# Mutations in a minibinder against protoporphyrinogen IX dehydrogenase

This site on protoporphyrinogen IX dehydrogenase [quinone] poses a mixed chemical problem: aromatic and aliphatic side chains lie beside lysines, arginines and exposed backbone. A binder must cover the oily surface while accommodating its polar neighbours.

Target sequence: MKVLLLYTTHEKQTFKIMQRIENQLAGKCDCDVIELLPSTNIDLTKYQAVLLGCSIRYGFYSKVMKKFIDNNYQQLNKMRSGFFGVNVVARKPHKNTPETNSYTRKFLAKIAWQPTIKAVFAGALYYPKYNWFDRNMVRFIMWLGKGDTDVTKPIIEYTDWAKVDQFAELFYTQTYS

Starting 72-residue helical binder: MEERLRRILESMSEEELRRFMAEFKREMYASGGSLEGTYEVVKRAAERLLGEKDVSPEAVKAAAIALFDAIF

Backbone model:
Amino acid sequence: MKVLLLYTTHEKQTFKIMQRIENQLAGKCDCDVIELLPSTNIDLTKYQAVLLGCSIRYGFYSKVMKKFIDNNYQQLNKMRSGFFGVNVVARKPHKNTPETNSYTRKFLAKIAWQPTIKAVFAGALYYPKYNWFDRNMVRFIMWLGKGDTDVTKPIIEYTDWAKVDQFAELFYTQTYS
Amino acid sequence: MEERLRRILESMSEEELRRFMAEFKREMYASGGSLEGTYEVVKRAAERLLGEKDVSPEAVKAAAIALFDAIF
């Protein structure tokens, strides 16, 4: 049984989430973890199940991922599949589901693909790796927060890893049971 | 205030949000990244979101947090 774990990311956190899921599936299925870039070619017919993950920037999920979904939704709808979004507002308990997370709800409403399971996870901040604009915005927020002004720290983790592990188990049981 | 501003951003059409974020980014670049300049950019963003002038420092802080939630 071969499973595709396909992601786009603006920082490392979506990749780290996919690695965690791959580790939970280790010994249970054969996983390919692939970053989706504009040049990436994917043959979905090689896989029995697929998990797509992407992060938000400036209110929108990845255009590359949306284009892939729009071009492949007929095959994706025939497969056992999952989706997860990553954004910082998902750290809030009242905004941590696909239905309560406005940006995720809007994205899922715009696509013809209907994933079998879906989630949204809080991400992390990797502000040493941001472009000038993103870093300046994070620096300003940290300055206002006072307790988080140390821009030499590499990350601030919002991700609920227990929630990620539960999602991986759900994906496995609903895909293979 | 944060939640109100967050809801305003979340209620925007795709085109409105793209235009809003493009203007916000343009002003931030022009500011040069100083704390004072960034504060003024966020203040103007808050004023656009609320339809008000001379918003309070508390509104500026709330707008910064709401923008952070929309951007990342």

All structures are predicted, and the binding outcomes are computed from them rather than measured. Each trial is compared with the baseline, the best design so far, and only improvements are carried forward.

## F to W at position 24, D to F at position 69

According to the prediction, these mutations make the binder worse at holding the target. W24 keeps phenylalanine's contacts with target F133 and M137, while F69 trades a salt bridge to target R91 for packing against V88, R91 and T149. Neither mutation's effect is isolated.

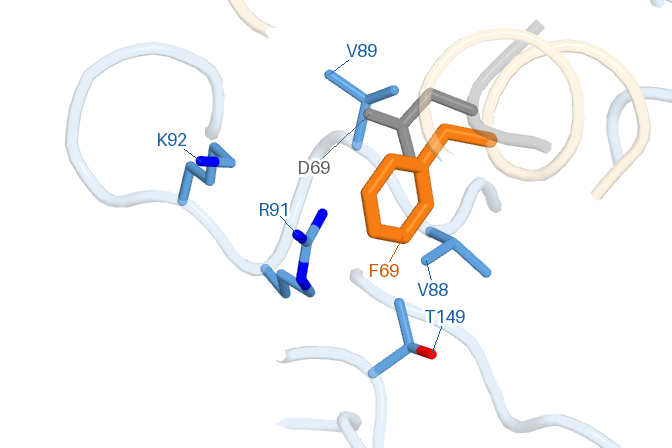
D to F at position 69 beside target V88, V89 and R91, with the old side chain gray, the new one orange and target residues blue. Only one of the repeated predictions is pictured each time, with dashes for its possible hydrogen bonds; the text follows the consensus of the predictions, so the two can differ.

## K to F at position 61

For this variant, the predicted strength of binding persists. Lysine only grazes target L144, whereas phenylalanine rests against it, but the added hydrophobic contact brings no evident benefit.

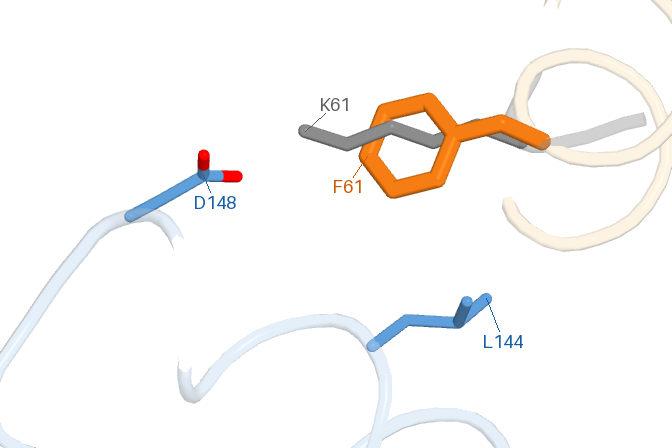
K to F at position 61, with target L144 and D148.

## R to E at position 6

This variant is predicted to bind better and becomes the baseline. Arginine in the binder's first helix holds a positive charge near target K92 and K95; glutamate forms salt bridges with both. Replacing repulsion with attraction probably explains the gain. Binder D69 also gains a bridge to target K92, while binder E3 loses its bridge to K95.

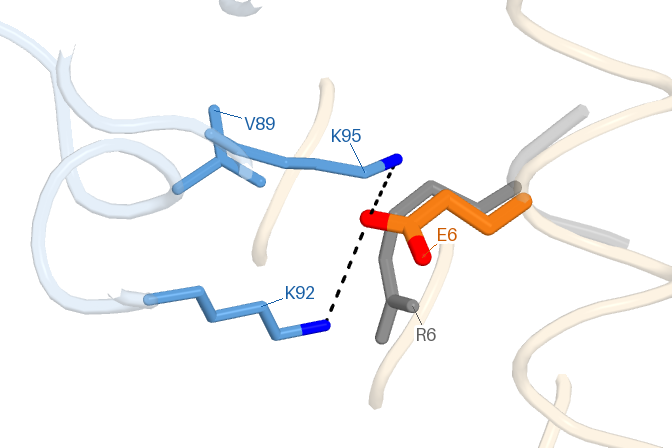
R to E at position 6, with target V89, K92 and K95.

## L to Q at position 35, I to W at position 71

Engineered into the baseline, these mutations loosen predicted binding. Q35 keeps leucine's contact with target W143 and adds a hydrogen bond to it. W71 retains isoleucine's hold on target Y58 and also reaches F133, D134 and M137. These added contacts do not explain the decline, though binder E10 does lose contact with target Y103.

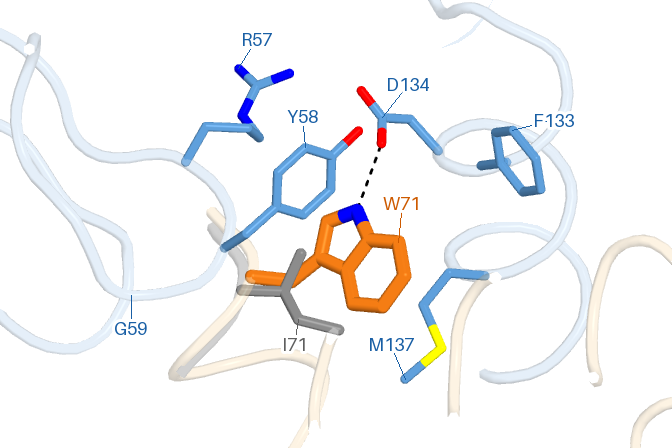
I to W at position 71, with target Y58, F133, D134 and M137.

## Y to E at position 39

According to the prediction, this mutation leaves the binder no better or worse at holding the target. Glutamate, like tyrosine, lies against target F140, suggesting that this third-helix position does not need a ring.

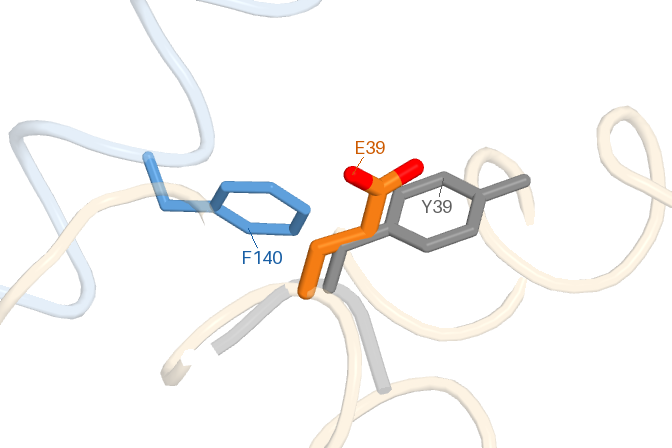
Y to E at position 39, with target F140.

## E to H at position 14, D to P at position 69

For this variant, the computed strength of binding shrinks. H14 still touches target F60 but loses the salt bridge to K110, and P69 gives up those to target R91 and K92. Binder F72 also loses its packing and backbone hydrogen bond with target V88. Any of these losses could contribute.

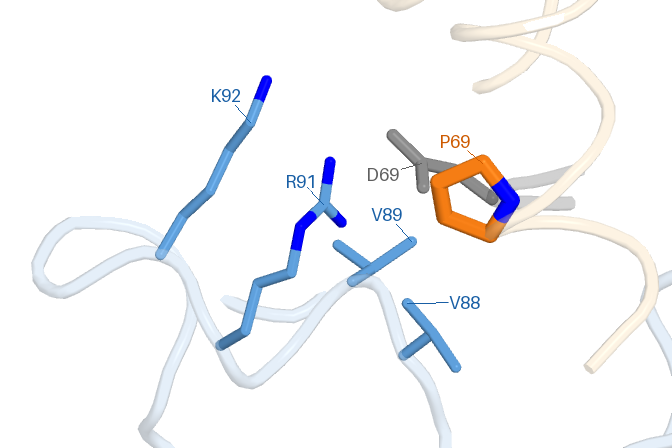
D to P at position 69, with target V88, V89, R91 and K92.

## E to F at position 6

This variant is predicted to bind far worse, and no reliable bound arrangement emerges. Phenylalanine cannot form glutamate's salt bridges to target K92 and K95. That is probably only part of the explanation, since the starting arginine also lacks them yet allows a modelled complex.

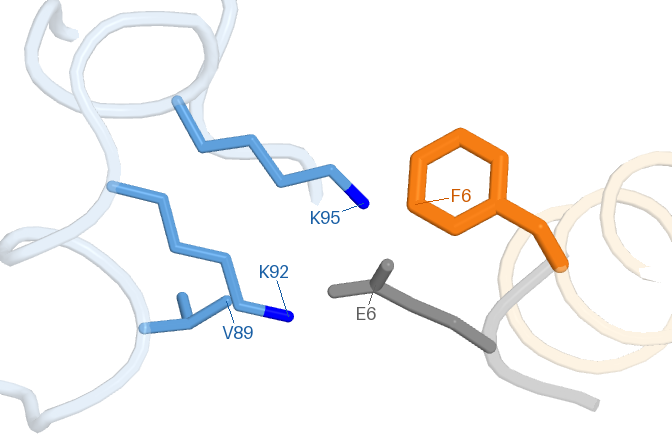
E to F at position 6, overlaid on the baseline's pose beside target V89, K92 and K95.

## D to P at position 69

Introduced alone into the baseline, this mutation preserves predicted binding. Proline lies against target V88, V89 and R91, so aspartate's bridges to R91 and K92 appear replaceable. Binder F72 keeps its backbone bond to target V88 this time. The earlier paired decline therefore points to binder H14, alone or combined with proline.

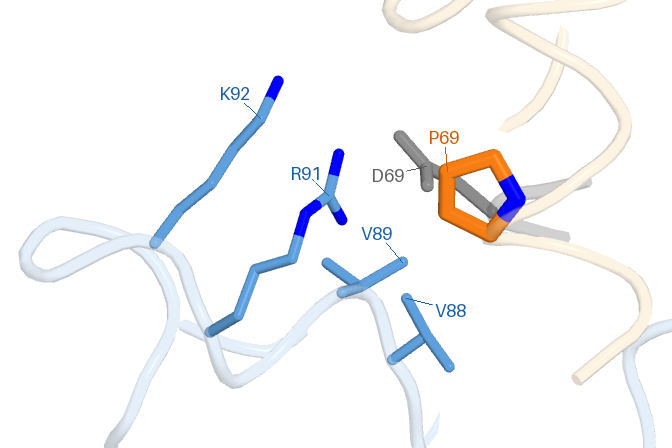
D to P at position 69, with target V88, V89, R91 and K92.

## T to L at position 38, K to M at position 61

The prediction finds the binder no better or worse at holding the target with these mutations. L38 replaces threonine's hydrogen bond to target N136 with packing and stays against F140. M61, like lysine, scarcely reaches target L144. The hydrogen bond seems dispensable.

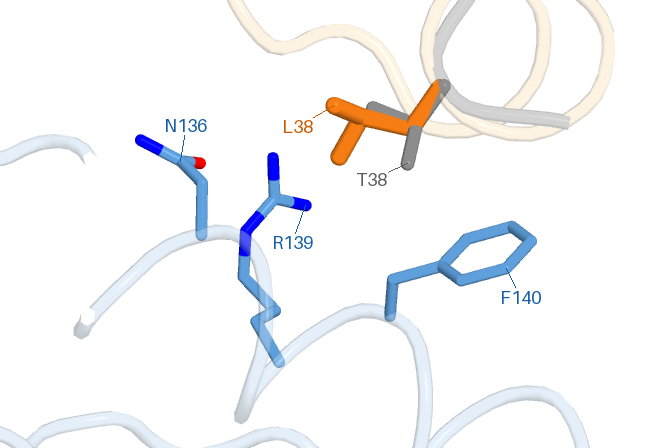
T to L at position 38, with target N136, R139 and F140.

## K to L at position 25

For this variant, modelled binding strength holds steady. Both side chains lie against target Y58 and F133, suggesting that this second-helix lysine contributes through its hydrocarbon stem more than its charge.

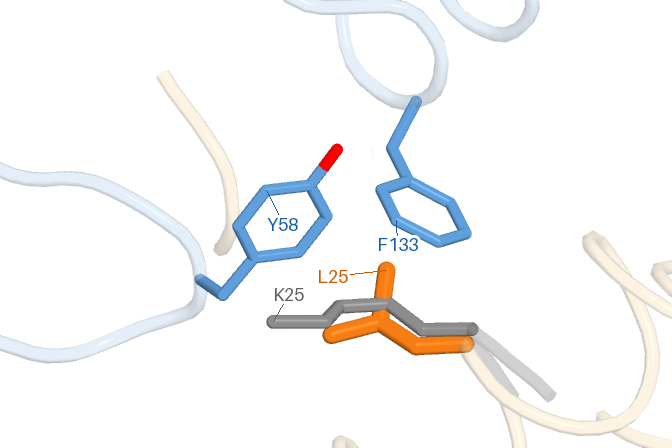
K to L at position 25, with target Y58 and F133.

## G to S at position 33

This variant is expected to bind about as well as the baseline. The binder loop hydrogen-bonds to target R139 through its backbone, which either residue can supply. Serine adds contact with target W132 without apparent advantage.

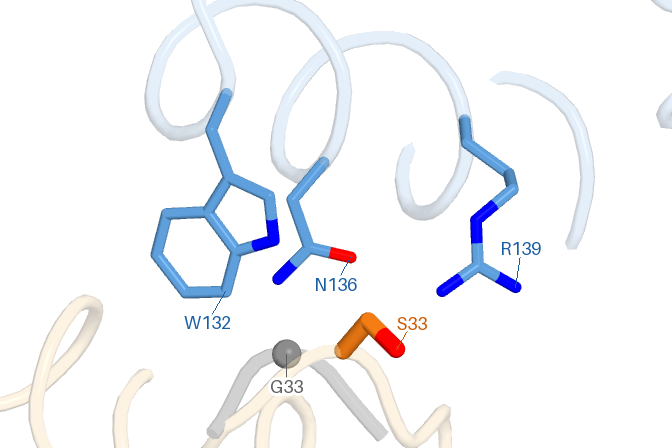
G to S at position 33, with target W132, N136 and R139.

## A to I at position 64

Built into the baseline, this mutation preserves computed binding. Alanine touches target F140, and isoleucine extends to I141 and L144 as well. There seems to be room for a larger side chain but little reward for filling it.

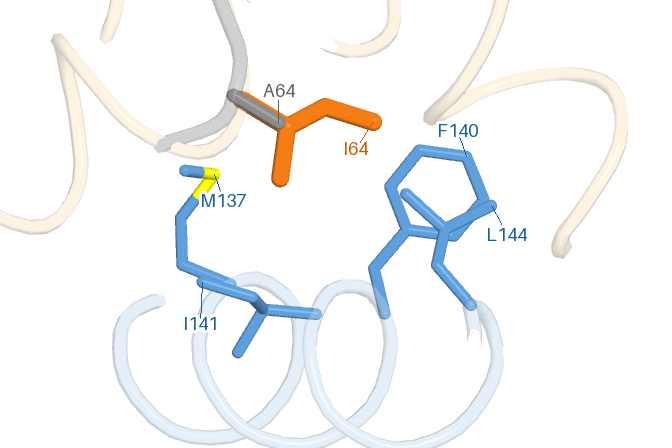
A to I at position 64, with target F140, I141 and L144.

## L to N at position 35, A to V at position 70

According to the prediction, these mutations make the binder better at holding the target, and both enter the baseline. N35 stays against target W143, and its amide allows a new hydrogen bond to R139. V70 keeps alanine's backbone bond to target G59 and contact with Y103, adding packing and a backbone bond with Y58. Either mutation, or both, could underlie the gain.

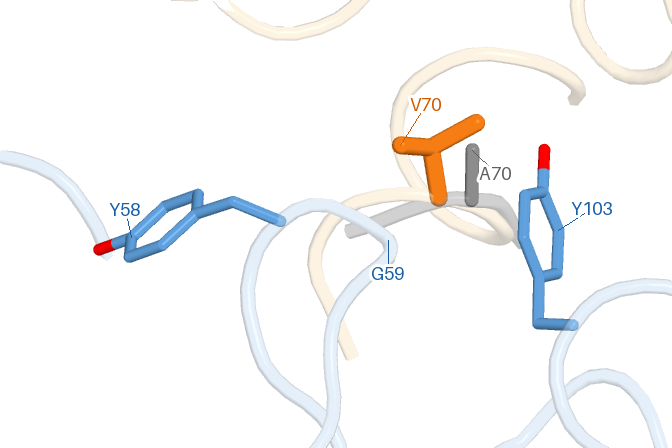
A to V at position 70, with target Y58, G59 and Y103.

## V to Y at position 70, F to L at position 72

For this variant, predicted binding strength falls. Y70 keeps the backbone bonds to target Y58 and G59. At the binder's terminus, the smaller L72 loses contact with target D134 and V138 and the backbone bond to V88. Binder E10 also parts from target K95, S102 and Y103. A poorer terminal fit is plausible, but the mutations are not tested separately.

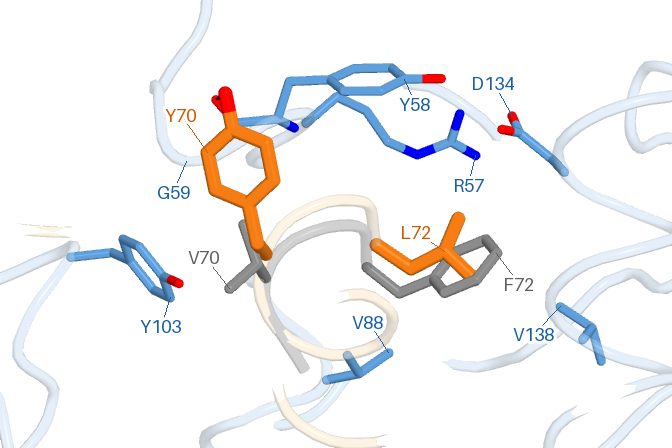
V to Y at position 70 and F to L at position 72, with target Y58, V88, Y103, D134 and V138.

## E to D at position 6, M to I at position 21

This variant is predicted to bind about the same. Aspartate keeps the bridges to target K92 and K95, suggesting that charge matters more here than length. I21 rests against target Y58, which methionine only brushes.

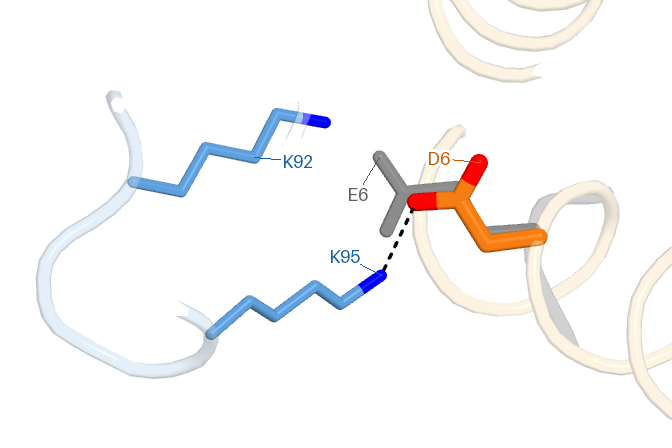
E to D at position 6, with target K92 and K95.

## L to I at position 67

Engineered into the baseline, this mutation tightens predicted binding and is kept. Leucine has no consistent target contact, and isoleucine only skims target M137, so the contacts do not explain the gain. Branching nearer the backbone might alter how the binder's fourth helix sits.

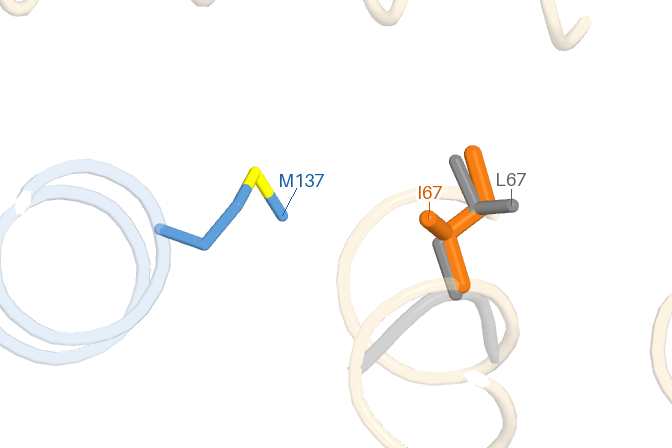
L to I at position 67, with target M137.

## E to W at position 10, F to W at position 68

According to the prediction, these mutations weaken the binder's hold on the target. W10 stays against target S102 and Y103 but forfeits the salt bridge to K95. W68 retains target L125 and I141 while exchanging V88 for V138. Lost charge pairing or excess bulk could be responsible.

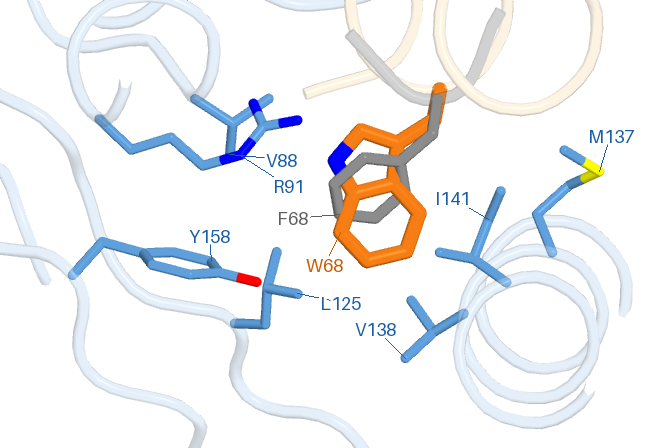
F to W at position 68, with target V88, L125, V138 and I141.

## The resulting design

The best design combines R to E at position 6, L to N at position 35, L to I at position 67 and A to V at position 70. It is predicted to bind far better than the starting design, with a confidently modelled interface.

Final sequence: MEERLERILESMSEEELRRFMAEFKREMYASGGSNEGTYEVVKRAAERLLGEKDVSPEAVKAAAIAIFDVIF

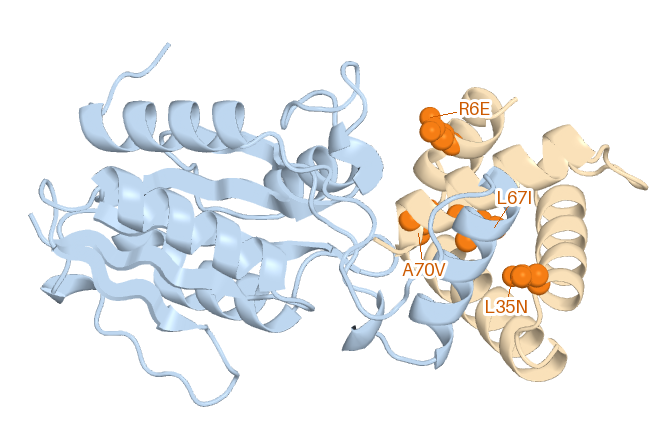
The final complex, with the target pale blue, the binder pale orange and side chains that differ from the start as orange spheres.

## What the predictions favor

The predictions favor an acidic side chain at binder position 6, facing target K92 and K95. They also support keeping binder E10 and E14 opposite target K95 and K110, although that evidence comes from paired mutations.

At the binder's C-terminal end, V70, I71 and F72 combine hydrophobic packing with backbone bonds to target Y58, G59 and V88. Binder F24, M28 and F68 cover nonpolar surface that includes target F133, M137 and I141. Valine at binder position 70 is favored together with asparagine at 35, and isoleucine is favored at 67 for reasons that remain unclear.

The predictions disfavor arginine and especially phenylalanine at binder position 6, as well as every tested pair that introduces tryptophan or tyrosine. Binder positions 25, 33, 39, 61 and 64 tolerate the single mutations tried, and 69 tolerates proline. Overall, this target appears to reward matched charge and preserved backbone pairing more than added bulk.